Interviewer: The target is an SCP2 domain-containing protein from Streptosporangiales.

Target sequence: MGETLPPDHDNAEQLRGMLHAVGTPDELRQLLEAPGVDDAVITQFVQTVGVDDVLDRVFTLMGTRFIPEKAGKDGGSVQWNIDTPEGVRTYHLLIAGGTAQGRRGAPDKAKVTLGMSLPNLLRLCAGRLNGVTGVMTGKIKISGDMMFGAKMQGWFDYS

Starting minibinder: QKKKEKEAEKALGELSEEHIEEIVESLKEEYPEYTKEELREAIKAFFIYRYANPDFYDDPFGFRYILREVRRARRQ

Co-folded model of the target and the binder:
Amino acid sequence: MGETLPPDHDNAEQLRGMLHAVGTPDELRQLLEAPGVDDAVITQFVQTVGVDDVLDRVFTLMGTRFIPEKAGKDGGSVQWNIDTPEGVRTYHLLIAGGTAQGRRGAPDKAKVTLGMSLPNLLRLCAGRLNGVTGVMTGKIKISGDMMFGAKMQGWFDYS
Amino acid sequence: QKKKEKEAEKALGELSEEHIEEIVESLKEEYPEYTKEELREAIKAFFIYRYANPDFYDDPFGFRYILREVRRARRQ
């Protein structure tokens, strides 16, 4: 009878406040590289805050890091299938008209589809996992227009 | 098949040298036993293979196989 119950509302609200205070890839990187942080720790943090809340935040911030002049006239919808302990979550990023907008769900037509674990999504957004290398090493699954996927990596600010 | 390999090579030429170097540096962390030139050749071979084989599945052993073949070819 010595074990504690799962985190209560106060713990989740504190952790969510920490997540919302992260506004840059560098700040995310510092959290991910803290001593003792591995996939299990990251996953439990995300579950404590709320998987969907974390992912909504990630895809919102991703859109704010888009560099339109790097993409030029190129664009399309990017589907993201994220493995979480609560099941796969699907998001898409709509790149058009000089913006990148994250949205829940699959797009009507995906130019490229990316699959990865939730910890690896965070590493990718923090600039600690290279997207092309992730595909080559099996950390990221890709289908569709692979060259579009490789090029879009350069359209975002990781600083 | 050969038409798709040509398309892959042309598309790879659209990547900047800086972008390719970032990929090479990232791969060097995963495969420190390979030279940067071997990694650069393997990147090109991987992309050509994926364009020629659109049903390619995620097979991380496949990239290691490409690396081994690049090194073997250079010794000739």

Designer: All structures and binding outcomes here are computed predictions, with nothing measured.

Interviewer: The first candidate is Glu30Leu, in the binder's second helix. The glutamate rests on target Thr137 and forms a salt bridge with Lys139. What happens?

Designer: The calculation has no real preference, so the starting sequence remains the working design. Leucine only grazes target Thr133 and Thr137. Losing the salt bridge appears to cost little.

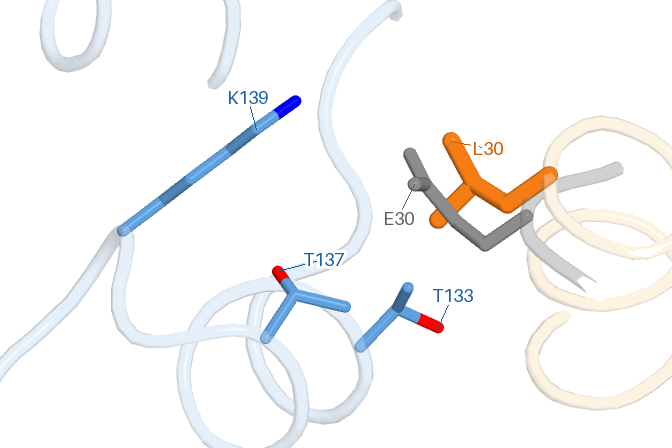
Glu30Leu near target Thr133, Thr137 and Lys139, with the old side chain gray, the new one orange and target residues blue. In every panel, a dashed line is a polar contact in that particular model; the discussion ignores those that don't recur across predictions.

Interviewer: What about His19Tyr, in the same helix? The histidine just brushes target Ala150, Lys151 and Gln153.

Designer: The calculation favors it, and it enters the working design. Tyrosine hydrogen-bonds to the target's Ala150 backbone and to Gln153. Its longer reach probably brings a polar group to partners that histidine could hardly touch.

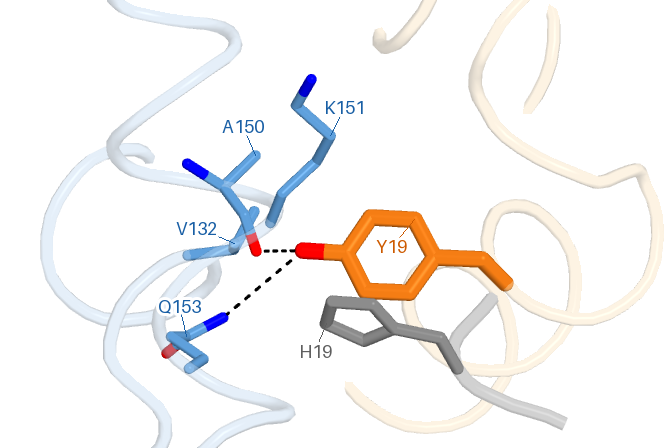
His19Tyr with target Val132, Ala150, Lys151 and Gln153.

Interviewer: In the third helix, Phe46 lies against target Val135, Met136 and Met146. How does Phe46Leu fare?

Designer: It is strongly disfavored and set aside. No reliable bound arrangement emerges. Leucine is hydrophobic too, but this patch may need the breadth of an aromatic ring.

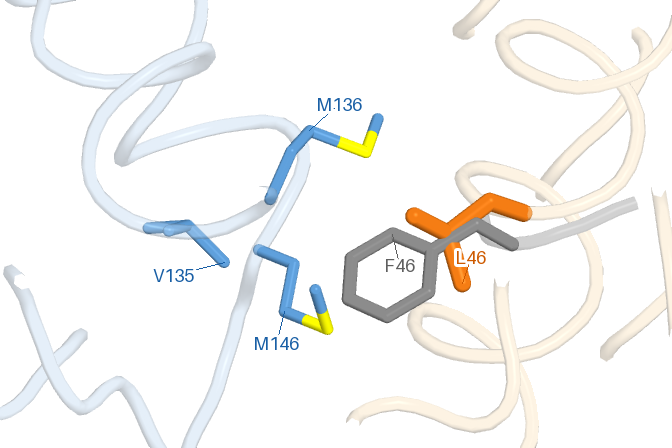
Phe46Leu with target Val135, Met136 and Met146.

Interviewer: Take Phe47Trp, Tyr57Ser and Pro60Leu together. Phe47, in the third helix, touches target Met136, Met146, Met147 and Ala150. Loop residue Tyr57 lies across target Thr113 to Gly115 and Lys141 to Ser143, hydrogen-bonding to Asn81 and the Gly115 backbone. Pro60, in the fourth helix, has no lasting contact.

Designer: The calculation heavily disfavors the set, so none is kept. Tryptophan retains the old contacts except Met136, while neither serine nor leucine engages the target steadily. Removing the tyrosine could contribute, but the replacements can't be separated here.

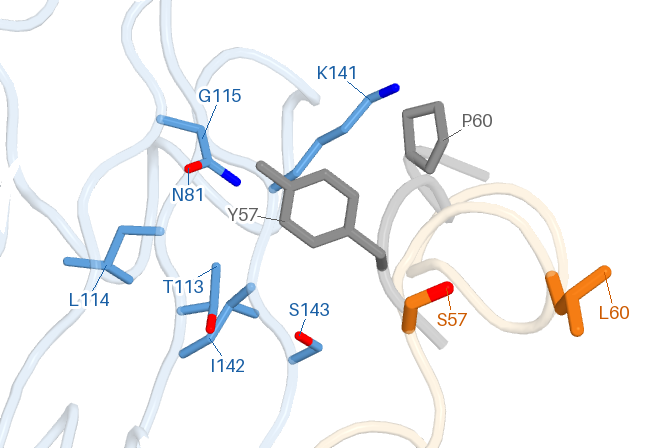
Tyr57Ser and Pro60Leu with target Asn81, Thr113 to Gly115 and Lys141 to Ser143.

Interviewer: And Ser26Gln, Glu30Gln and Asp58Tyr? In the second helix, Ser26 hydrogen-bonds to target Thr133 and Glu30 touches Thr137. Asp58, in the loop, forms a salt bridge with target Lys141.

Designer: This combination is sharply disfavored and dropped. Gln26 keeps its bond to Thr133 and adds one to the target's Asn130 backbone, and Gln30 still touches Thr137. Tyr58 meets Lys141 without the charge pairing. That loss may matter, though no single replacement can be blamed.

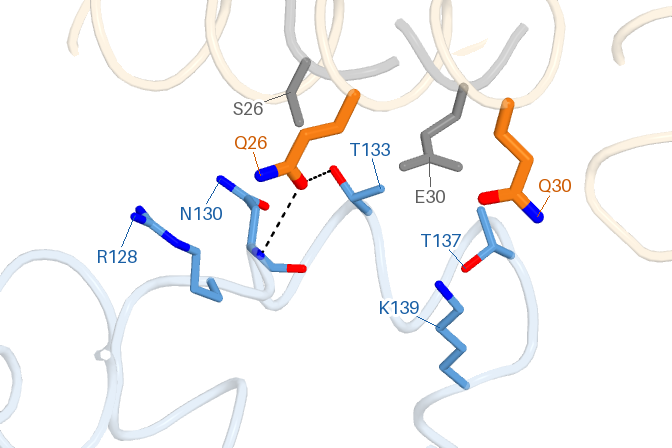
Ser26Gln and Glu30Gln with target Arg128, Asn130, Thr133, Thr137 and Lys139.

Interviewer: What does Phe46Ala do, where the ring covers target Val135, Met136 and Met146?

Designer: It is disfavored by a wide margin, and phenylalanine stays. Alanine hardly reaches Met136. A methyl group presumably leaves the patch uncovered, which fits the leucine result.

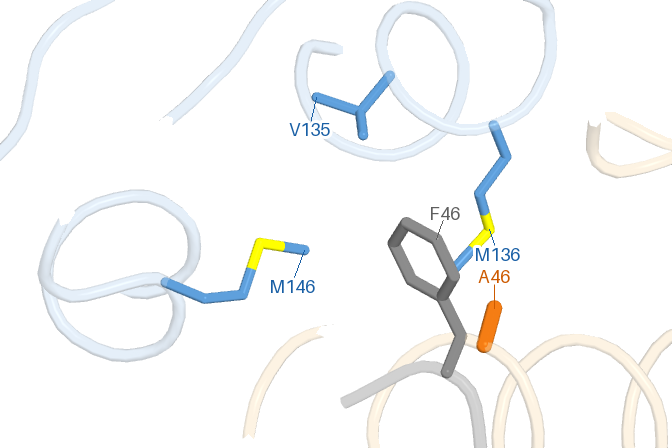
Phe46Ala with target Val135, Met136 and Met146.

Interviewer: In the first helix, Glu14 only skims target Lys151 in the working design. What about Glu14Asp?

Designer: The calculation is indifferent, so glutamate remains. The shorter aspartate has no persistent target contact, but there was probably little to lose.

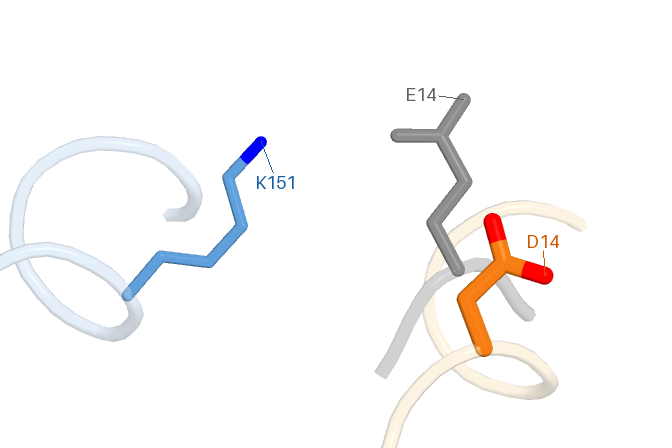
Glu14Asp with target Lys151.

Interviewer: Now Tyr57Ser alone, at the loop tyrosine that spans target Asn81, Thr113 to Gly115 and Lys141 to Ser143?

Designer: That is disfavored and not adopted. Serine makes only glancing contact with target Lys141 and Ile142, and binder Asp58 loses its salt bridge. The large side chain seems to support this loop's placement. The setback is smaller than in the earlier combination, suggesting that Phe47Trp, Pro60Leu or both added to that one.

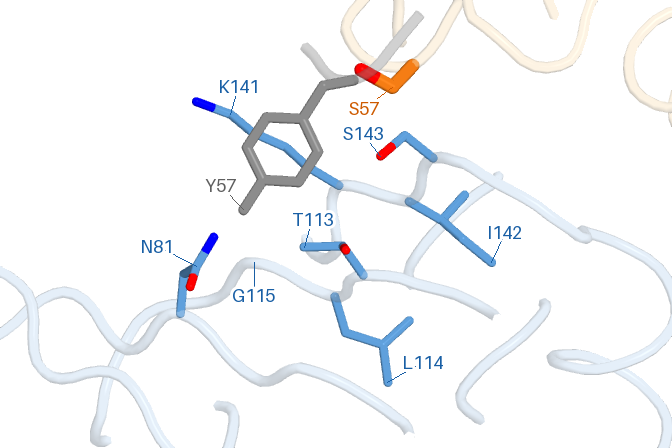
Tyr57Ser with target Asn81, Thr113 to Gly115 and Lys141 to Ser143.

Interviewer: How about Pro60Ala? That proline, near the start of the fourth helix, makes no steady contact with the target.

Designer: Alanine is favored by the calculation and joins Tyr19 in the working design. It settles against target Thr137, and neighboring binder Asp59 now meets target Val135. A small side chain without proline's backbone constraint may let this helix sit closer.

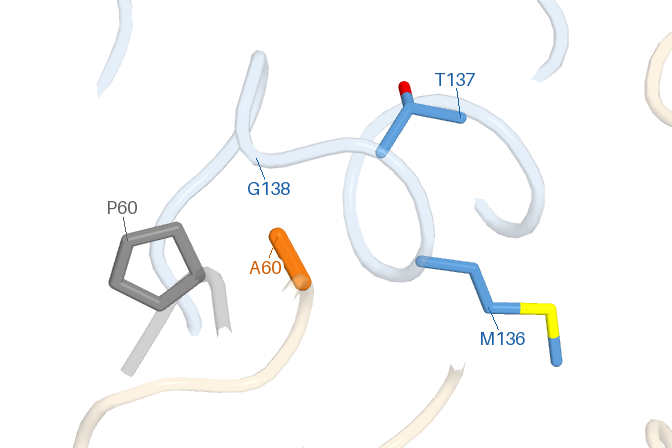
Pro60Ala with target Met136, Thr137 and Gly138.

Interviewer: Further along that helix, Phe63 leans on target Met136. What comes of Phe63Ile?

Designer: The calculation strongly disfavors it, so Phe63 stays. Isoleucine still touches Met136, but binder Asp59 and Ala60 lose their contacts. The ring may hold this helix in position in a way the smaller, branched side chain cannot.

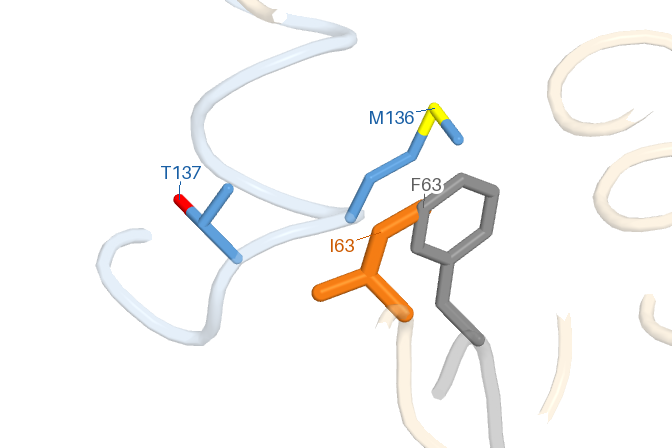
Phe63Ile with target Met136 and Thr137.

Interviewer: Consider Phe46His, Pro54Val and Asp59Asn together. Phe46 covers target Val135, Met136 and Met146, loop residue Pro54 brushes target Ser143 and Gly144, and Asp59 touches Val135.

Designer: They are heavily disfavored and discarded, and the model finds no convincing complex. Given the other results at position 46, the smaller, more polar histidine is a plausible cause, but it isn't tested alone.

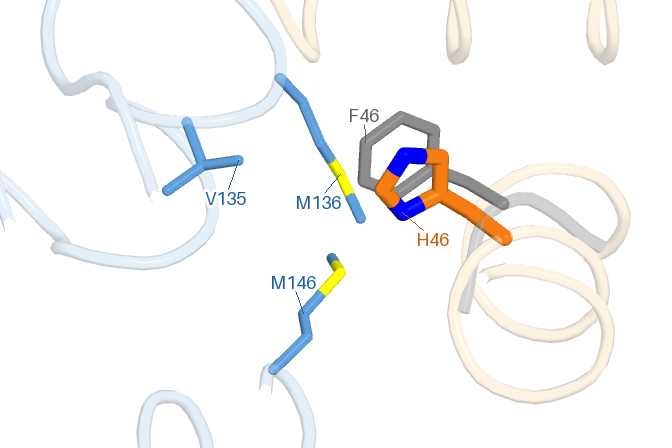
Phe46His with target Val135, Met136 and Met146.

Interviewer: Tyr51, in the third helix, rests against target Met147. And Tyr51Trp?

Designer: It is neither favored nor disfavored, and tyrosine is retained. Tryptophan makes no steady target contact, so this touch on Met147 looks dispensable.

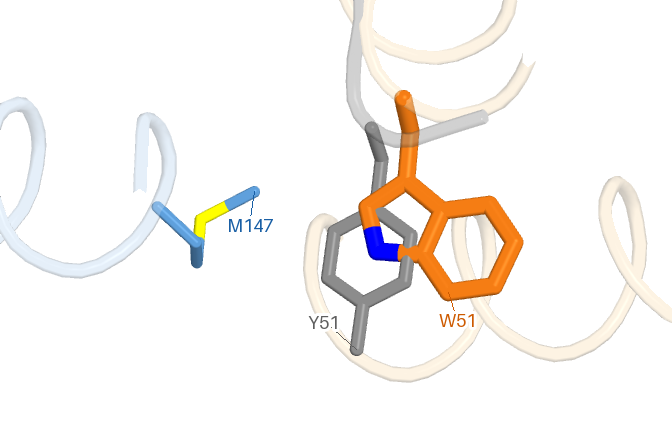
Tyr51Trp with target Met147.

Interviewer: What about Tyr57Phe? In the current working design, that loop tyrosine only grazes target Lys141.

Designer: The prediction is essentially level, so Tyr57 stays. Phenylalanine has no lasting target contact, and the hydroxyl seems unnecessary here. Serine's penalty came before Pro60Ala, when this position had much broader contact, so its importance may depend on the pose.

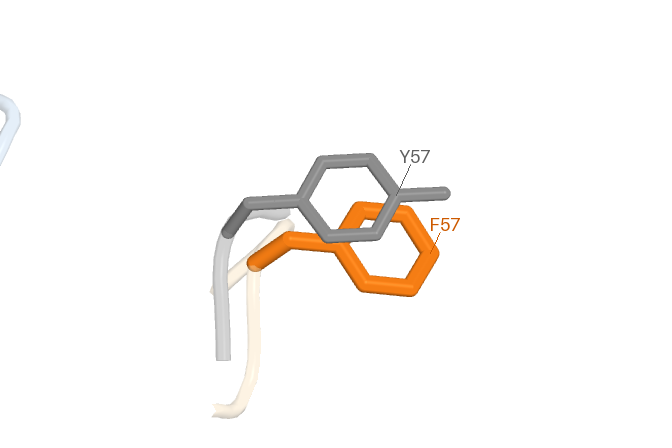
Tyr57Phe, with no target residue close enough to be drawn.

Interviewer: Ala60 sits against target Thr137. How does Ala60Ile compare?

Designer: The calculation disfavors it, and alanine remains. Isoleucine loses the Thr137 contact, and binder Asp59 comes off target Val135. A bulky, branched side chain probably prevents the close approach that alanine allows.

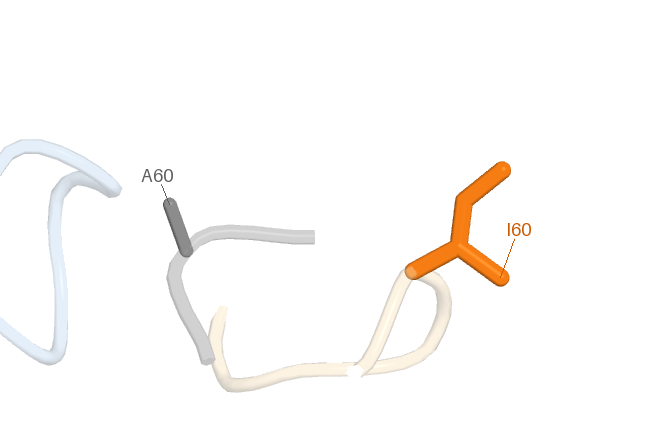
Ala60Ile, with the old binder laid onto the new pose and no target residue close enough to be drawn.

Interviewer: Next door, Asp59 touches target Val135. What happens with Asp59Tyr?

Designer: It is disfavored by a large margin and left out. Tyrosine reaches target Val135, Ile142 and Met146 and hydrogen-bonds to the Ile142 backbone. However, binder Arg50 loses its own bond to that backbone, and Phe46 loses Val135. The new ring seems to compete with residues already serving that surface.

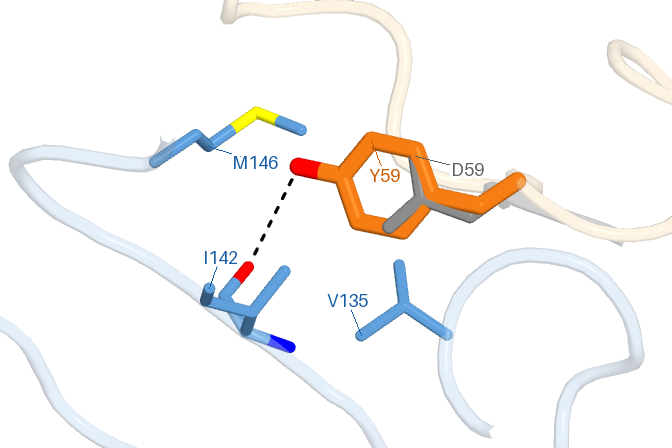
Asp59Tyr with target Val135, Ile142 and Met146.

Interviewer: Take Ile43Met, Phe46Tyr and Ala52Val, all in the third helix. Ile43 touches target Met136, Phe46 covers Val135, Met136 and Met146, and Ala52 has no steady contact.

Designer: Together they are favored by the calculation, and all enter the working design. Met43 keeps the Met136 contact, Tyr46 lies on Met136 and Met146, and Val52 stays off the target. Binder Phe47 regains Met136. Better packing around that methionine may explain the gain, but no single replacement can take the credit.

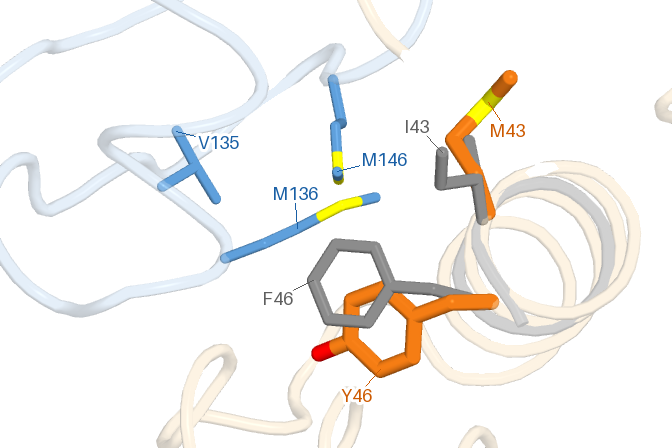
Phe46Tyr and Ile43Met with target Val135, Met136 and Met146.

Interviewer: Which design comes out best overall?

Designer: That one, carrying His19Tyr, Ile43Met, Phe46Tyr, Ala52Val and Pro60Ala. The calculation strongly favors it over the start, and its interface is predicted with confidence.

Final sequence: QKKKEKEAEKALGELSEEYIEEIVESLKEEYPEYTKEELREAMKAYFIYRYVNPDFYDDAFGFRYILREVRRARRQ

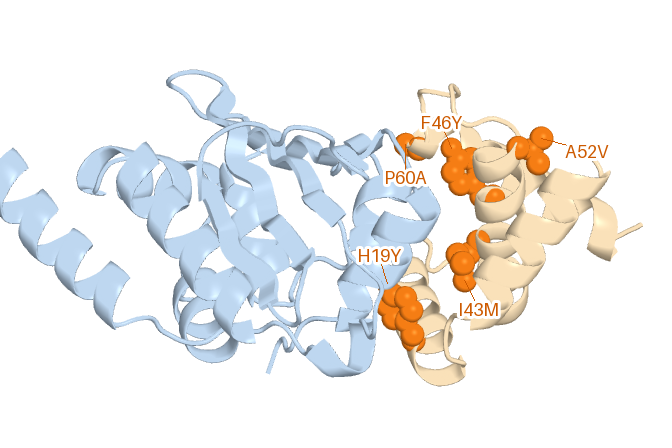
The whole final complex, with the target pale blue, the binder pale orange and side chains that differ from the start as orange spheres.

Interviewer: So what does this target want from a binder?

Designer: The predictions favor hydrophobic cover for the target's Met136, Met146 and Met147, centered on binder positions 43, 46, 47 and 63. That means a large aromatic ring at 46, either phenylalanine or, alongside Met43 and Val52, tyrosine. It also means keeping Phe63 and probably Phe47, which is only replaced in combination.

Around that patch, they favor Tyr19 hydrogen-bonding to target Ala150 and Gln153, a small alanine at 60 against target Thr137, and room for binder Arg50 to reach the target's Ile142 backbone. Binder positions 14, 30 and 51 tolerate the single replacements tried.

They argue against smaller side chains at 46 or 63, serine in place of the ring at 57, and bulk at 59 or 60, even when it brings new contacts.